# Fitting a nanobody to a Roadblock/LAMTOR2 domain protein

The site on this Roadblock/LAMTOR2 domain-containing protein from Chloroflexota poses a mixed chemical problem. It combines a polar, positively charged N-terminal stretch, whose backbone offers hydrogen bonds, with a patch of greasy side chains. A binder has to suit both.

Target sequence: MSTKNHRTTGSTPSPSLQRILEQARNKGGFQVSVLTSTEGLPIITTPSTYNSDLASAMVALLQKVSNEAQRQLGMSEVDEVTIRGRDHTRLVCRRIIVAEDELILVAIVPPGHAYRRVMNWAVREIRRALS

Starting nanobody: EVQLVESGGGLVQPGGSLRLSCAASGVDPSYSRMGWFRQAPGKGREFVATHLLLPGYVRTNYADSVKGRFTISRDNAGNSVYLQMNSLRAEDTAVYYCLFEDLFNTETGFIIDYWGQGTQVTVSS

Backbone model:
């Protein structure tokens, strides 16, 4: 026999990972949000119908850019890469450090939408859910 | 309906070992945290260890008081969690409760915790 409770932070129920990604999409107007492993394996894809092969490719690019920026330019650990197309669509990859592991949040941001506040909010919520 | 069944508790001398098991049924383990909390008489429930499972991602976490002595693991299917408790001390005496935490839950949109009924661990000479 088991008992059931919502997990809370203080008195507020904690949103699920799915809800966090959907809320990020709604708040930021993102076309896609994907939470992935550092190897590019999708954990959650929103909308669920999106083919996450592109997200996997973007994670690979993040890792390559991060490595070269650190090695060649002496940058500290890279936590965000943004690629802006000529149509002003942005592909945004953001590292999330959870304990001593990391995950990657990928967003496709259409022209005219700011993304930084929403991404910061989503990162914080994901860290909280997974801590 | 989610059911958690703990087993493996008992009486053991200081320095001894026990292995706790928790089997979860009625769950999809793909986006879940399973683990152990304990409650000694007259005290609150305290964190012991967790095993987080996501697609392609696994993380374990331990309370400082048990690091190096306890090891949490999960079976290949993800429905059962184990706690190997070595070098047991009197202060490890408690009822150990299994946790299953559903991190994906699309029905409510909130993280749901399920708790077992507990298994007694007694470390005494």
């Amino acid at each position: 026999m088991s008992t059931k409770n919502h997990r809370t932070t203080g008195s507020t129920p904690s949103p699920s990972l799915q809800r966090i990604l959907e809320q990020a999409r709604n708040k930021g107007g993102f076309q896609v949000s994907v939470l992935t492993s550092t190897e590019g394996l999708p954990i959650i894809t929103t909308p669920s119908t999106y083919n996450s092969d592109l997200a996997s490719a973007m994670v690979a690019l993040l890792q390559k850019v991060s490595n070269e920026a650190q090695r060649q330019l002496g940058m500290s650990e890279v936590d965000e890469v943004t690629i802006r197309g000529r149509d002003h669509t942005r592909l945004v990859c953001r590292r999330i450090i959870v304990a001593e592991d990391e995950l990657i949040l990928v967003a496709i941001v259409p022209p005219g939408h700011a993304y930084r506040r929403v991404m910061n909010w989503a990162v914080r919520e994901i860290r909280r859910a997974l801590s | 309906e989610v059911q958690l069944v703990e087993s493996g508790g008992g009486l053991v001398q200081p320095g001894g070992s026990l292995r706790l098991s928790c089997a979860a049924s009625g769950v999809d383990p793909s986006y879940s945290r399973m683990g152990w909390f304990r409650q000694a008489p007259g005290k609150g429930r305290e964190f012991v260890a967790t095993h987080l499972l996501l697609p392609g991602y696994v993380r374990t976490n331990y309370a400082d008081s048990v690091k190096g002595r306890f090891t949490i693991s999960r079976d290949n299917a993800g429905n059962s969690v184990y706690l190997q408790m070595n070098s047991l001390r009197a202060e490890d005496t408690a009822v150990y409760y299994c946790l299953f935490e559903d991190l994906f839950n699309t029905e409510t949109g909130f993280i749901i915790d399920y708790w077992g009924q507990g298994t007694q661990v007694t470390v005494s000479s």

All structures and binding effects here come from computer prediction, not laboratory measurement. Residues are numbered sequentially along each chain, without an antibody numbering scheme. Every mutation is in the nanobody, and each variant is built on and compared with the best design so far, called the reference.

## Phe104 to Val, Thr108 to Trp

In CDR3, Phe104 rests against target Gln18 and Ile44, while Thr108 grazes target His6 and Arg19. Do this variant and the reference bind about equally?

Yes, according to the prediction. Val104 keeps Ile44 and trades Gln18 for target Leu17, and Trp108 makes a backbone hydrogen bond to Arg19. Position 104 apparently does not need a ring.

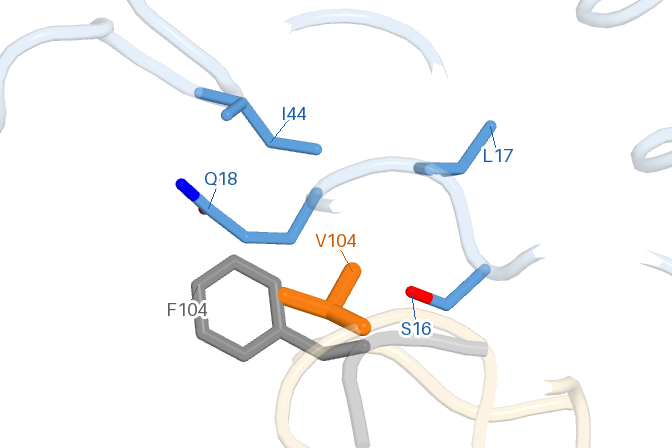
Phe104 to Val near target Ser16, Leu17, Gln18 and Ile44, with the old side chain gray, the new one orange and target residues blue. These views use one predicted model apiece and draw its polar contacts as dashes; the text counts only contacts that most of the models share.

## Phe110 to Met

Phe110 lies against target His6, Pro13 and Arg19. What should we expect from methionine?

Probably unchanged binding. Met110 loses Arg19 but still covers His6 and Pro13, so a flexible hydrophobic chain seems an adequate substitute.

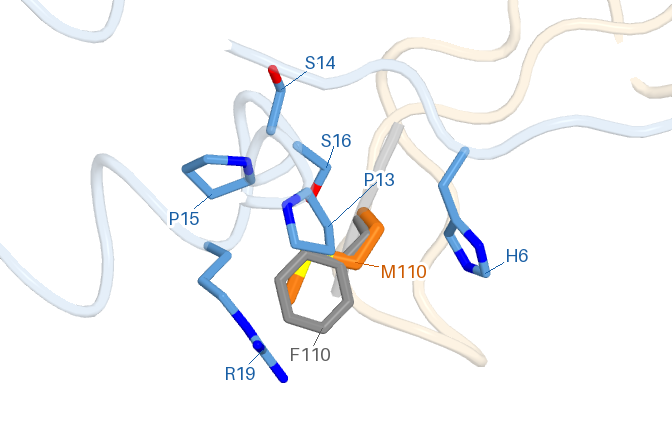
Phe110 to Met beside target His6, Pro13 and Arg19.

## Tyr57 to Leu, Leu103 to Gly

Tyr57, in CDR2, contacts target Asp101 and Leu103. The nanobody's own Leu103 touches target Leu17 and pairs with its backbone. What does shrinking both do?

It leaves predicted binding about the same. Leu57 keeps both partners. Gly103 loses Leu17, but neighboring Phe104 takes over the packing and backbone bond, which may compensate.

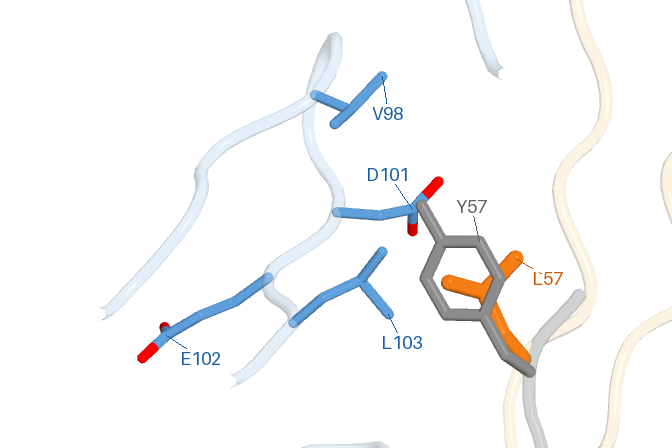
Tyr57 to Leu near target Val98, Asp101 and Leu103.

## Phe110 to Tyr, Ile111 to Ser

Next to Phe110, Ile111 nestles among target Arg7, Ser14, Pro15 and Ala129, pairing with the backbone of the first two. Do these polar replacements hurt or help?

They hurt predicted binding severely, and no reliable pose emerges. Losing isoleucine's nonpolar bulk is a plausible cause, though the pair cannot prove it.

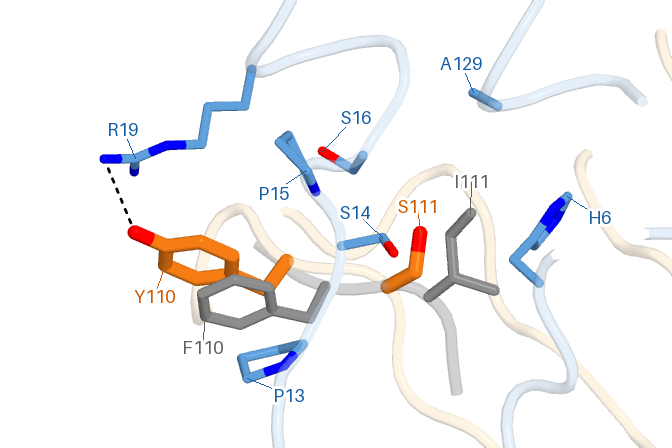
Phe110 to Tyr and Ile111 to Ser near target His6, Pro13, Pro15 and Ala129.

## Asn105 to Tyr

Asn105 only brushes target Ser16. Is binding about the same with tyrosine here?

Yes, the prediction is similar. Tyr105 merely skims target Gln18, although nanobody Thr108 gains a hydrogen bond to target His6. The ring seems to find little to grip.

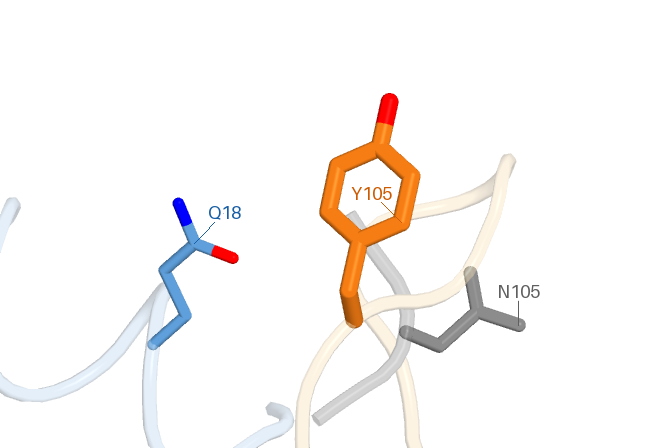
Asn105 to Tyr beside target Gln18.

## Asn105 to Asp, Tyr114 to Thr

This variant changes the lightly engaged Asn105 together with Tyr114, which leans on target Lys4. What is the likely result?

Probably no real change in binding. Asp105 makes a backbone hydrogen bond to target Ser16 as nanobody Phe104 loses one, and Thr114 only grazes Lys4. That ring contact looks dispensable here.

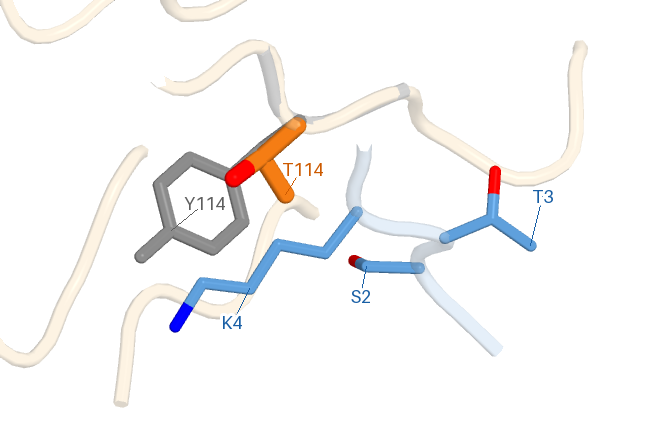
Tyr114 to Thr near target Ser2, Thr3 and Lys4.

## Ile111 to Glu, Ile112 to Gln

Ile111 sits between target Pro15 and Ala129, and Ile112 contacts target Lys4 and His6. How does making both polar affect binding?

It greatly impairs predicted binding, leaving no trustworthy pose. Glutamate might seem a match for nearby target Arg7, but burying polar groups in place of hydrocarbon probably costs too much. Either mutation could be responsible.

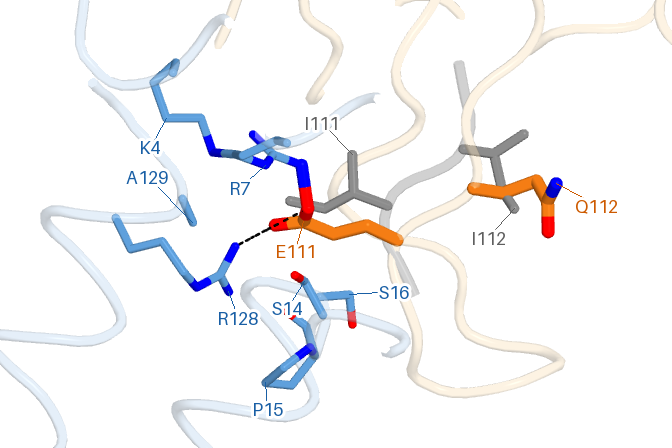
Ile111 to Glu and Ile112 to Gln near target Lys4, Arg7, Pro15 and Ala129.

## Ile112 to Pro

Here Ile112, with its contacts to target Lys4 and His6, changes alone. Does proline hurt or help?

It hurts predicted binding. Pro112 makes no consistent target contact, and nanobody Arg33 loses its hold on target Leu130. Proline may also distort the backbone between nanobody Ile111 and Asp113, which both pair with the target.

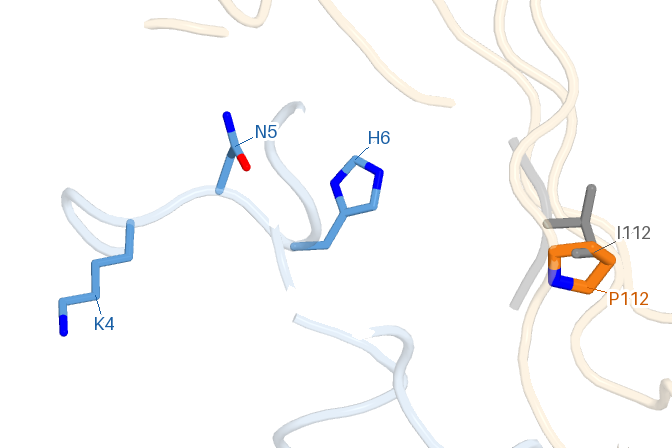
Ile112 to Pro near target Lys4, Asn5 and His6.

## Leu52 to Met

Leu52, in CDR2, presses on target Leu130. Does a methionine variant match the reference?

Yes, predicted binding is about equal. Met52 reaches the same leucine, so one hydrophobic contact appears simply to replace another.

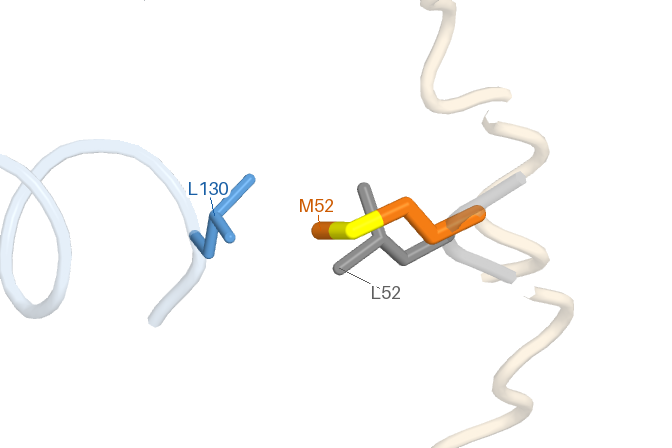
Leu52 to Met beside target Leu130.

## Ile111 to Trp, Tyr114 to Arg

Ile111 is ringed by target Arg7, Ser14, Pro15 and Ala129, while Tyr114 meets target Lys4. What can we expect from these replacements?

Probably much weaker binding, with no dependable pose. Tryptophan may be too large for its space, and arginine may repel Lys4, but their effects cannot be separated.

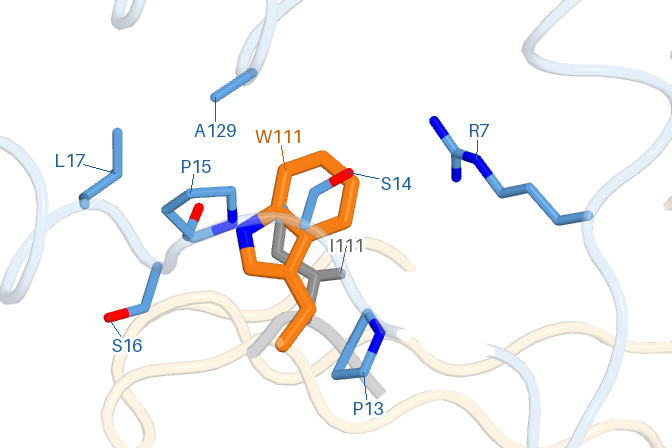
Ile111 to Trp among target Arg7, Ser14, Pro15 and Ala129.

## Tyr114 to Gly

Tyr114 covers target Lys4 and lies between nanobody Asp113 and Trp115, which pair with the backbone of target Asn5 and Thr3. What does removing its side chain do?

It sharply impairs predicted binding, and no convincing pose remains. Since the threonine variant tolerates losing the ring, glycine's flexibility is the likelier cause: it may loosen this paired strand.

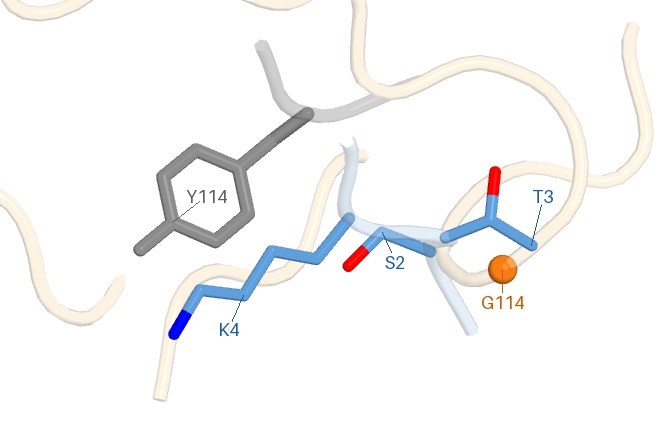
Tyr114 to Gly, laid onto the reference pose, near target Ser2, Thr3 and Lys4.

## Pro55 to Glu, Phe110 to Ser

Pro55, in CDR2, rests on target Ile43, and Phe110 spans target His6, Pro13 and Arg19. Do these mutations hurt or help?

They hurt, in the prediction. Both new residues make only glancing contact, and nanobody Ile111 stops packing against target Ser14. Lost nonpolar contact at either position could explain the decline.

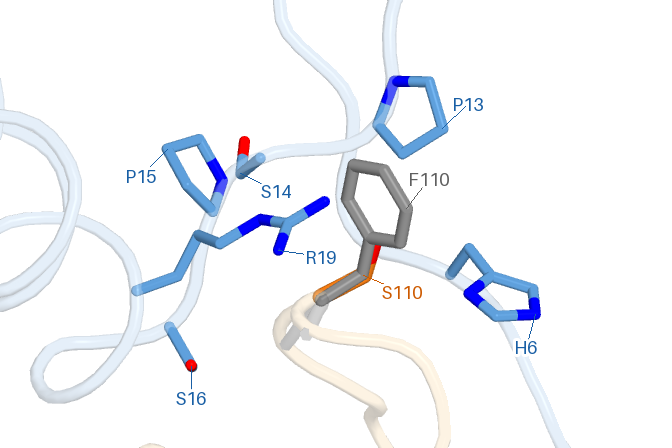
Phe110 to Ser near target His6, Pro13 and Arg19.

## Phe104 to Gly, Phe110 to Tyr

Phe104 contacts target Gln18 and Ile44, and Phe110 contacts target His6, Pro13 and Arg19. Does changing both leave binding about equal?

No, the variant is predicted to bind better and becomes the reference. Tyr110 keeps the ring's contacts, adds target Ser14 and hydrogen-bonds to Arg19. Gly104 retains a backbone bond to target Ser16, while nanobody Asn105 moves against Gln18.

The new hydroxyl and a more pliable loop could both contribute. Tyrosine's acceptance here also points to Ser111 as the problem in their earlier pairing.

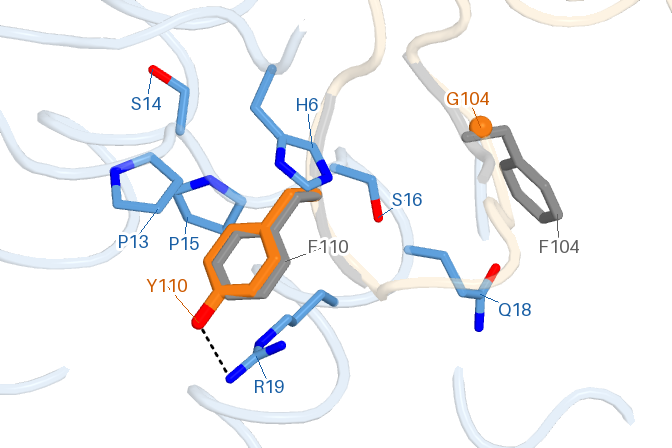
Phe104 to Gly and Phe110 to Tyr near target His6, Pro13, Ser16, Gln18 and Arg19.

## Arg33 to Leu, Tyr110 to Pro

Arg33, in CDR1, hydrogen-bonds to the target's C-terminal backbone but sits near the like-charged target Arg7. Tyr110 bonds to target Arg19. What is the expected outcome?

Probably far weaker binding, with no credible pose. Any relief from charge repulsion seems outweighed by lost hydrogen bonds, the missing ring or proline's backbone constraint.

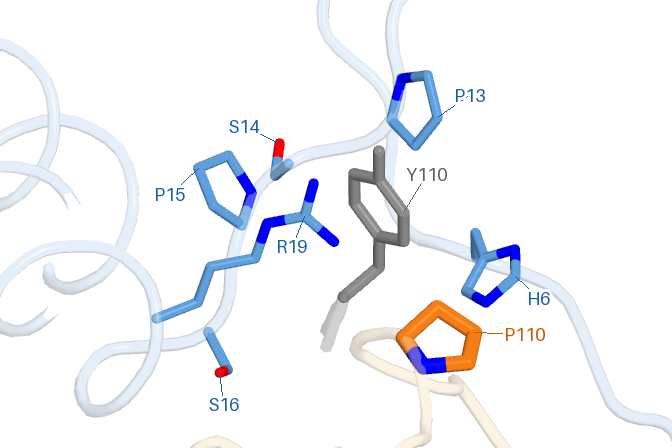
Tyr110 to Pro, laid onto the reference pose, near target His6, Pro13 and Arg19.

## Leu103 to Val, Tyr114 to Asn

Nanobody Leu103 contacts target Leu17, and Tyr114 contacts target Lys4. What do smaller side chains do here?

They leave predicted binding essentially unchanged, although the pose shifts. Val103 keeps the backbone bond to Leu17, and Asn114 has no lasting target contact. Backbone may matter more than side-chain packing at both positions.

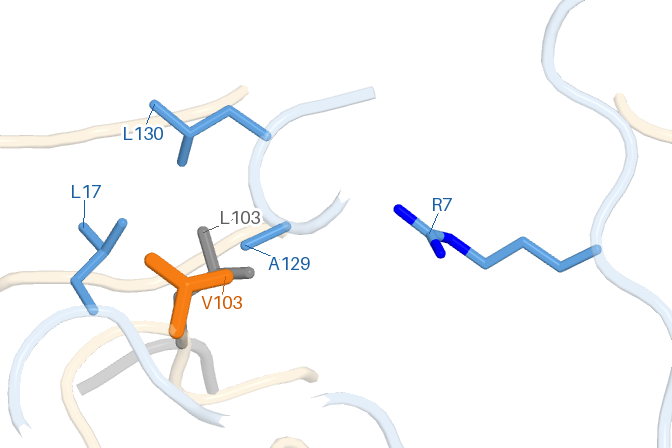
Leu103 to Val near target Arg7, Leu17, Ala129 and Leu130.

## Leu52 to Ile

Leu52 sits against target Leu130. Does moving its branch closer to the backbone hurt or help?

It helps predicted binding, and this variant becomes the reference. Ile52 still touches Leu130. Farther away, nanobody Gly104 gains backbone bonds to target Leu17 and Gln18, and Tyr110 reaches target Pro15, while Arg33 and Tyr57 each lose a hydrogen bond. The nanobody may seat differently, but the local contact does not explain the gain.

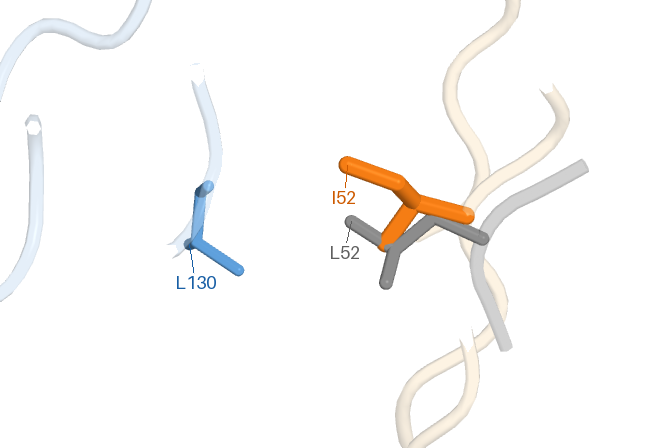
Leu52 to Ile beside target Leu130.

## What this target wants from a binder

The best design carries Leu52 to Ile, Phe104 to Gly and Phe110 to Tyr. It is predicted to bind far better than the start, with a confidently modelled interface.

Final nanobody: EVQLVESGGGLVQPGGSLRLSCAASGVDPSYSRMGWFRQAPGKGREFVATHILLPGYVRTNYADSVKGRFTISRDNAGNSVYLQMNSLRAEDTAVYYCLFEDLGNTETGYIIDYWGQGTQVTVSS

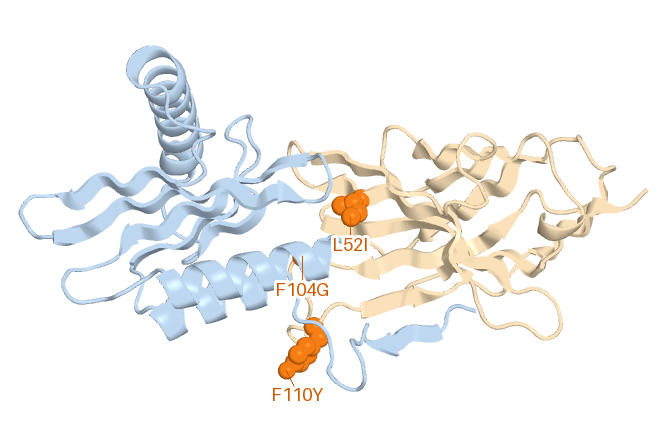
The final complex, with the target pale blue, the nanobody pale orange and the mutated side chains as orange spheres.

The predictions favor a CDR3 that pairs with the target's N-terminal backbone, through nanobody positions 103, 104, 109, 111 and 113, continuing into framework Trp115. They favor keeping isoleucine at 111 and 112, and tyrosine at 110, alongside Gly104, to pack and hydrogen-bond against target Arg19. Positions 103 and 105 tolerate varied side chains.

Elsewhere, the favored design sets nanobody Tyr31, Ile52, Leu54 and Pro55 against the greasy patch of target Ile43, Ile44 and Leu130. It also keeps nanobody Glu101 in a salt bridge with target Arg7, and Arg33 bonded to the target's C-terminal backbone.

The predictions most clearly disfavor proline at 112 and glycine at 114. On evidence from paired mutations only, they also argue against polar or oversized residues at 111 and serine or proline at 110.